Recognition of a MORN repeat variant by a nanobody

The target is a MORN repeat variant from Bacteroidota, possibly a single domain of it: MFTVQVIESSTGKPAYYKRVGVIFSGFFRGMTQDKYTDKDGEVHFTEDNGEGAIYVQGKKVYEGRIEGRKVIYI

The starting binder is a nanobody: EVQLVESGGGLVQPGGSLRLSCAASGFTSDFYYDSWVRQAPGKGLEWVADISDSGTIKYYVDSVKGRFTISRDNAKKSLYLQMNSLRAEDTAVYYCARREFDLEENKQSPHRGQGTLVTVSS

Predicted complex (target, then binder):
Amino acid sequence: MFTVQVIESSTGKPAYYKRVGVIFSGFFRGMTQDKYTDKDGEVHFTEDNGEGAIYVQGKKVYEGRIEGRKVIYI
Amino acid sequence: EVQLVESGGGLVQPGGSLRLSCAASGFTSDFYYDSWVRQAPGKGLEWVADISDSGTIKYYVDSVKGRFTISRDNAKKSLYLQMNSLRAEDTAVYYCARREFDLEENKQSPHRGQGTLVTVSS
Repeated sequence: MFTVQVIESSTGKPAYYKRVGVIFSGFFRGMTQDKYTDKDGEVHFTEDNGEGAIYVQGKKVYEGRIEGRKVIYI
Repeated sequence: EVQLVESGGGLVQPGGSLRLSCAASGFTSDFYYDSWVRQAPGKGLEWVADISDSGTIKYYVDSVKGRFTISRDNAKKSLYLQMNSLRAEDTAVYYCARREFDLEENKQSPHRGQGTLVTVSS
């Protein structure tokens, strides 16, 4: 399980209702269902940790190890 | 029409090396991960290695770590598997595979080539 938080760079505030998706490397992995950030800019994923990419509004914003908490600035 | 075409298989002695190549054509998605998978005689498919479209993320099954290297050359639309220190248990048909992702429709589309045979035998 891991958390993605999205922050608006221009304001420093959480970005509400942004579409977040994750694509994992590995045989049994694939892409997550899209989820939308809450009022704290957060999305909580129940998938196992792994290597992959995080997409916000259809743009790749992170690539690497996905675990714990990832803070993304847009 | 999308195509993945493997080459470079053959007969090699234990301890030897081979380099497999995969030529990709007809693909239009910007979002995909590529893999090498293998199928030993009488066995199911095994994922061997994955590589991201950028080439920065690589994954290997434990049995090949330190011996196999996945790589890509995006200018040549090519995927490679360098196989060193080959063992008899590496004998299999090796397939190159691509998973295309459609982020708008939340779908993935798998593709696989015809395979290339690697035989590791004395």

The site combines target strands bearing Ile23, Tyr55, Lys60 and Glu63 with a loop that includes Ser25 through Met31. The binder's CDR1 lies against the strands, CDR2 spans target Gly26 and Glu63, CDR3 reaches target Met31 and Arg19, and framework Trp47 meets target Phe27. Numbering is sequential along each chain and follows no antibody scheme. All structures and outcomes here are computed, with no measured affinity behind them. Each design is made from the best so far, the incumbent, and compared with it.

Changing serine 54 to threonine and isoleucine 57 to leucine, both in CDR2, leaves the predicted stability of the complex about the same. Ser54 hydrogen bonds to target Glu63, which Thr54 only grazes. Leu57 keeps contact with target Glu63 and Gly64 but loses Gly52, while binder Arg99 gains contact with target Phe27. The losses appear minor or offset, and the starting design stays.

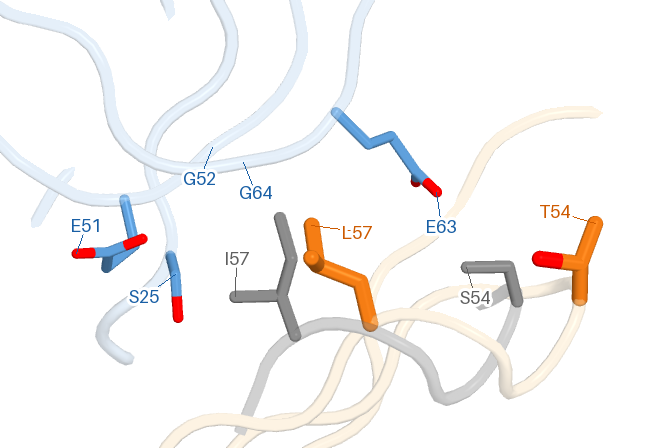
Serine 54 to threonine and isoleucine 57 to leucine near target Gly52, Glu63 and Gly64, with old side chains gray, new ones orange and target residues blue. Throughout, dashed lines are the polar contacts of just the one model drawn; the text follows the consensus of the predictions, so the two can differ.

The CDR3 variant with arginine 99 to glycine, leucine 103 to asparagine and asparagine 106 to glutamine is a weaker predicted binder and is dropped. In the incumbent, Arg99 hydrogen bonds to the backbone of target Arg29, Leu103 rests on target Tyr55 and Gly58, and Asn106 is peripheral. The variant cannot be placed reliably, but removing a hydrogen bond donor and making a nonpolar contact polar could both be costly.

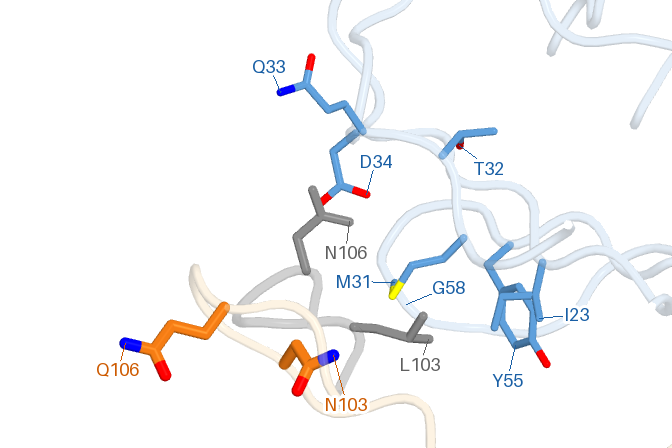
Leucine 103 to asparagine and asparagine 106 to glutamine, overlaid on the earlier pose near target Met31 and Tyr55.

With tyrosine 33 changed to proline, arginine 99 to lysine and leucine 103 to phenylalanine, predicted affinity is lower, and the incumbent stands. Tyr33 of CDR1 lies against target Ile23 and Ser25. Proline may distort the binder there, lysine lacks arginine's spread of donors, and phenylalanine needs more room than leucine. Without a dependable model, these possibilities remain open.

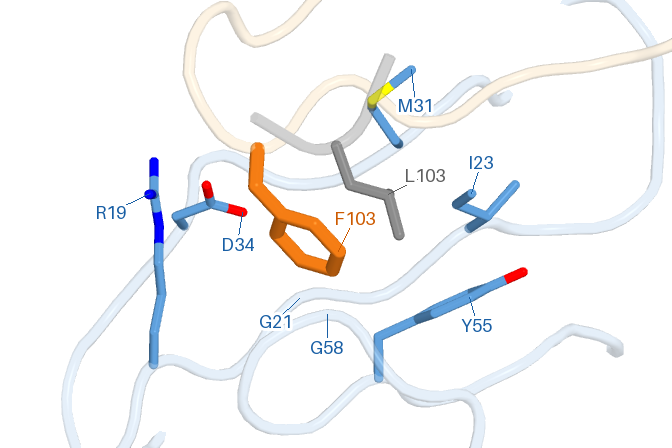
Leucine 103 to phenylalanine near target Arg19, Tyr55 and Gly58.

Changing isoleucine 57 to leucine and arginine 99 to tyrosine is predicted to destabilize the complex, and neither change is kept. The new contacts are uncertain. Leu57 is tolerated in an earlier pairing, so suspicion falls, without proof, on the loss of arginine's flexible reach to the target loop's backbone.

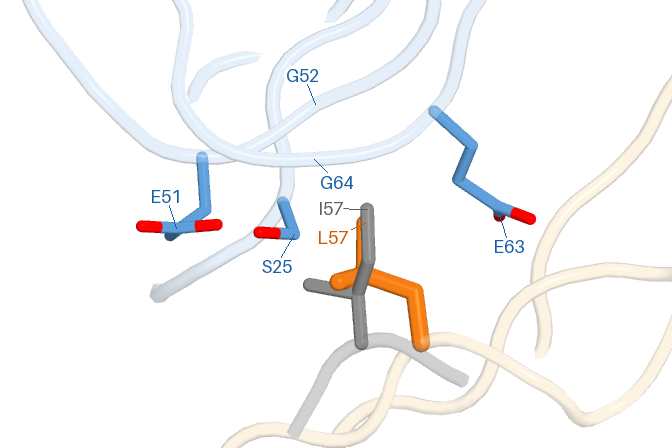
Isoleucine 57 to leucine near target Gly52, Glu63 and Gly64.

The design with tyrosine 59 to phenylalanine and leucine 103 to lysine is expected to bind more weakly and is set aside. Tyr59 of CDR2 only brushes target Ser25, whereas Leu103 covers target Tyr55 and bonds through its backbone to target Arg19. A charge may suit that position poorly, although no trustworthy pose shows this.

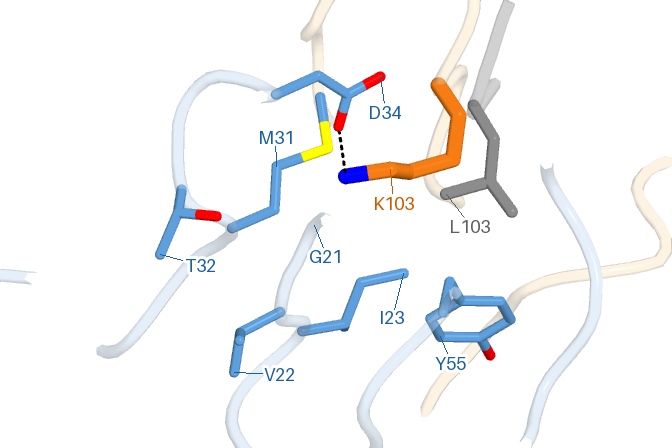
Leucine 103 to lysine near target Ile23, Met31 and Tyr55.

Once serine 54 changes to tyrosine and leucine 103 to glycine, computed affinity falls, so the starting design remains. Its variant has no settled geometry. Tyrosine may be too large to reproduce serine's bond to target Glu63, and glycine offers no side chain to target Tyr55.

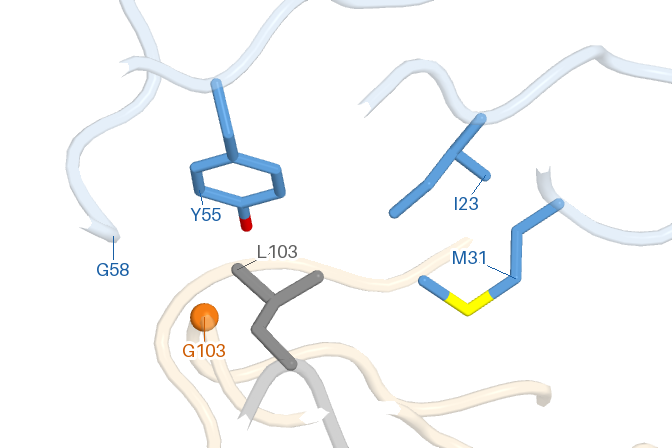
Leucine 103 to glycine near target Ile23, Tyr55 and Gly58.

Changing serine 52 to asparagine and aspartate 102 to leucine stabilizes the modelled complex, and this design becomes the incumbent. In CDR2, Asn52 preserves serine's hydrogen bond to target Glu63 and adds close contact with it, as suits a longer donor facing a carboxylate. In CDR3, Asp102 skims target Met31, while Leu102 has no lasting contact. Binder Phe31 shifts from target Tyr55 to Ile23 and Lys60, and binder Ser54 loses its bond to Glu63. The two changes cannot be credited separately.

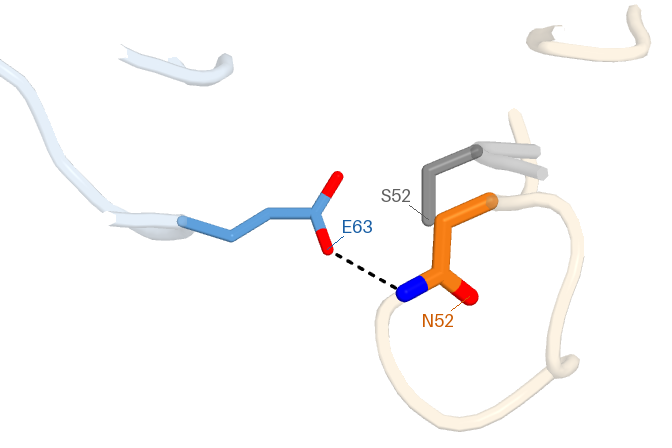
Serine 52 to asparagine beside target Glu63.

The variant with tyrosine 33 to phenylalanine and asparagine 52 to histidine is a far weaker predicted binder and is discarded. Both original residues hydrogen bond to target Glu63 in the incumbent. Phenylalanine lacks the hydroxyl and histidine alters the donor's size and geometry, so that carboxylate may lose its partners, though the new arrangement is unresolved.

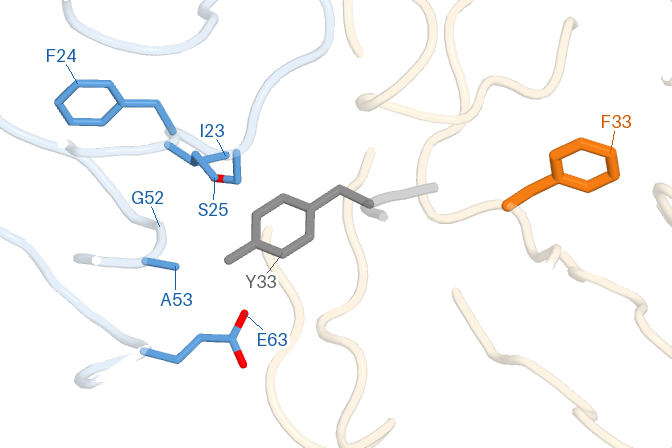
Tyrosine 33 to phenylalanine, overlaid on the earlier pose near target Phe24, Ser25 and Glu63.

With aspartate 53 changed to glutamate and isoleucine 57 to valine, predicted affinity is essentially unchanged, and the incumbent holds. The longer Glu53 turns a marginal contact with target Lys60 into a salt bridge but approaches the like charge of target Glu63, so attraction and repulsion may cancel. Val57 still meets Glu63, while binder Phe31 loses target Ile23 and Lys60.

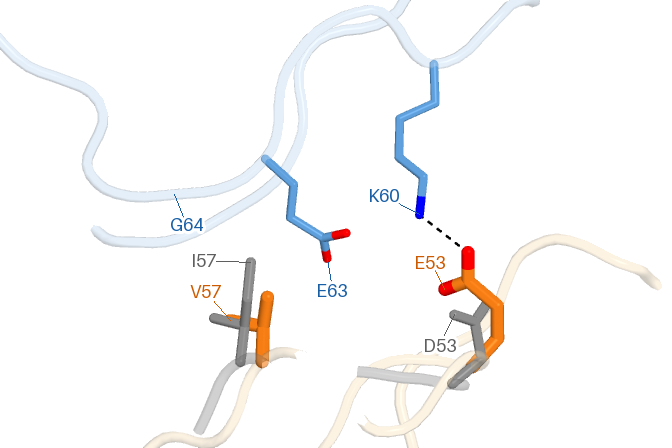
Aspartate 53 to glutamate and isoleucine 57 to valine near target Lys60 and Glu63.

Changing phenylalanine 31 to lysine and aspartate 50 to leucine destabilizes the predicted complex, and both are dropped. No reliable pose emerges. Lysine could be repelled by target Lys60, against which Phe31 lies, and leucine's side chain cannot replace the hydrogen bond from Asp50 to the backbone of target Gly26.

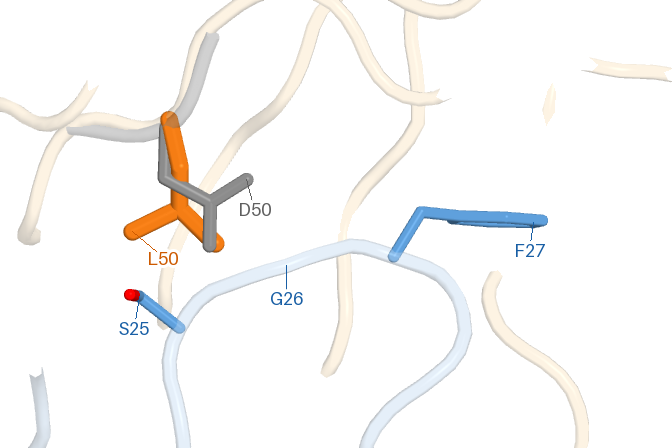
Aspartate 50 to leucine, overlaid on the earlier pose near target Ser25, Gly26 and Phe27.

The design with tyrosine 33 to valine, phenylalanine 101 to methionine and glutamate 104 to glutamine is expected to bind far more weakly and is rejected. It gives up the Tyr33 ring against target Phe24 and Ser25, the Phe101 ring against target Ile23 and Met31, and the charge that pairs Glu104 with target Arg19. Its own contacts are undetermined, and any of these losses could matter.

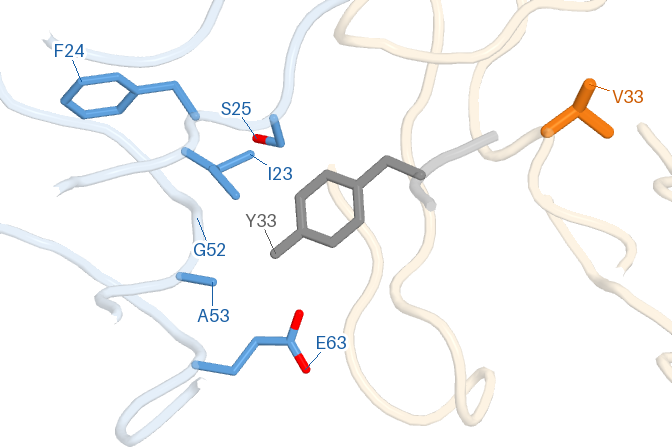
Tyrosine 33 to valine, overlaid on the earlier pose near target Phe24, Ser25 and Glu63.

Once arginine 99 changes to glutamine and glutamate 104 to phenylalanine, computed affinity is lower, and the incumbent stays. Arg99 here bonds to the backbone of target Phe24 and Gly26, which the shorter glutamine may fail to span. Phenylalanine cannot form the salt bridge to target Arg19. The model is too uncertain to separate these explanations.

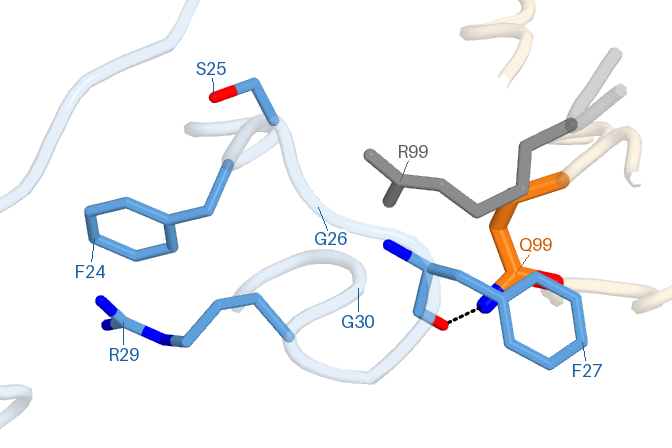
Arginine 99 to glutamine near target Phe24, Gly26 and Arg29.

Changing phenylalanine 31 to valine and proline 110 to valine is predicted to stabilize the complex greatly, and both are carried forward. In CDR1, Val31 only grazes target Ile23 and Tyr55, where Phe31 presses on Ile23 and Lys60. Position 110 in CDR3 has no persistent contact before or after. Binder Ser54 and Thr56 gain hydrogen bonds to target Glu63 as binder Tyr33 loses its own. The contacts do not explain so large a gain; less bulk or a freer backbone may let the loops settle better.

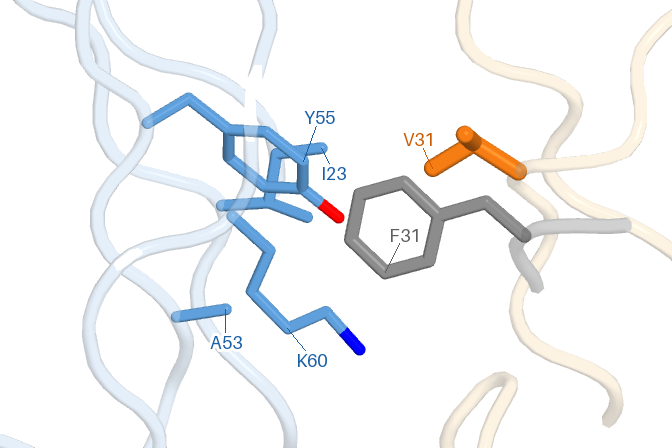
Phenylalanine 31 to valine near target Ile23, Tyr55 and Lys60.

The variant with serine 54 to aspartate and lysine 107 to serine is a weaker predicted binder and is not kept. Asp54 loses serine's hydrogen bond to target Glu63, as does neighboring binder Thr56, plausibly through repulsion between the carboxylates. Position 107 in CDR3 skims target Met31 either way, though its lost charge may also count.

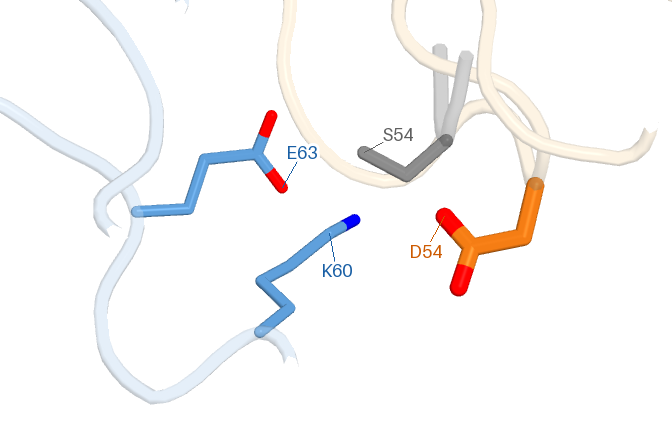
Serine 54 to aspartate near target Lys60 and Glu63.

With aspartate 53 changed to glutamate, isoleucine 57 to lysine and leucine 102 back to aspartate, predicted affinity is higher, making this the incumbent. Glu53 retains the salt bridge to target Lys60 and remains near target Glu63. Lys57 trades contacts with target Ser25, Glu51 and Gly52 for Glu63, where a positive charge may ease the crowding of acids, although no salt bridge appears. Position 102 stays marginal. Binder Tyr33 regains its bond to Glu63 as Ser54 and Thr56 lose theirs. No single change is isolated as the cause.

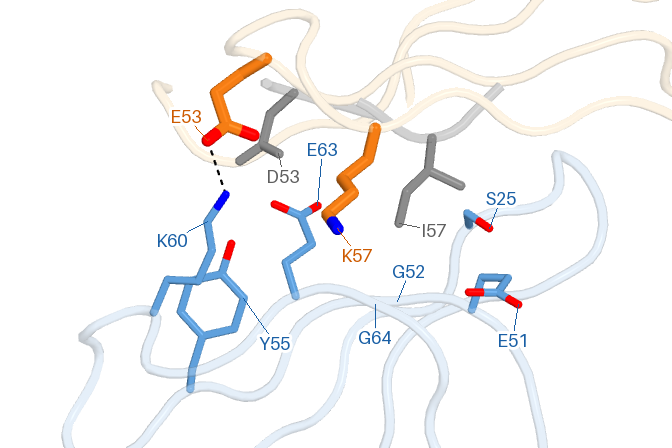
Isoleucine 57 to lysine and aspartate 53 to glutamate near target Glu51, Lys60 and Glu63.

Changing aspartate 50 to tyrosine, phenylalanine 101 to valine and glutamine 108 to tyrosine severely destabilizes the modelled complex, and none is retained. With no credible pose, the reasons are inferred: Tyr50 may crowd target Ser25 and Gly26, Val101 may leave target Ile23 and Met31 uncovered, and Tyr108 adds bulk beside the target loop.

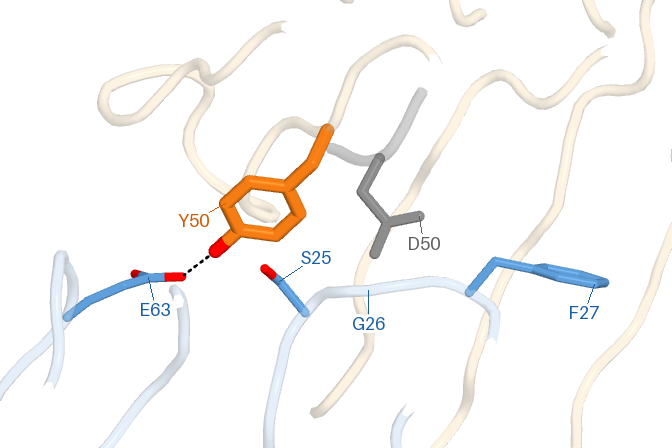
Aspartate 50 to tyrosine near target Ser25, Gly26 and Phe27.

The best design overall carries Val31, Asn52, Glu53, Lys57 and Val110, has a confidently modelled interface, and is predicted to bind far better than the start: EVQLVESGGGLVQPGGSLRLSCAASGFTSDVYYDSWVRQAPGKGLEWVADINESGTKKYYVDSVKGRFTISRDNAKKSLYLQMNSLRAEDTAVYYCARREFDLEENKQSVHRGQGTLVTVSS

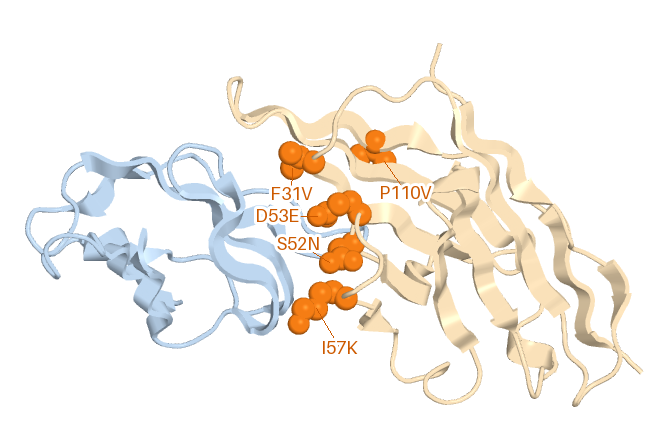
The whole final complex, with the target pale blue, the binder pale orange and side chains that differ from the start as orange spheres.

The predictions favor a binder that surrounds target Phe27 with nonpolar side chains, here Val37, Leu45, Trp47, Ala97 and, in the final model, Val110. They favor binder Asp50 and Arg99 for bonding to the target's backbone, and an aromatic Phe101 and aliphatic Leu103 over target Ile23, Met31 and Tyr55. Target Glu63 appears best served by donors such as binder Tyr33 and Asn52, with Lys57 nearby and an acid at 53 facing target Lys60. Valines at 31 and 110 are favored as a pair. Although the evidence comes from combined changes, the predictions argue against an acid at 54, bulky replacements at 50, loss of the rings at 33 and 101, and substitution of Arg99 or Leu103.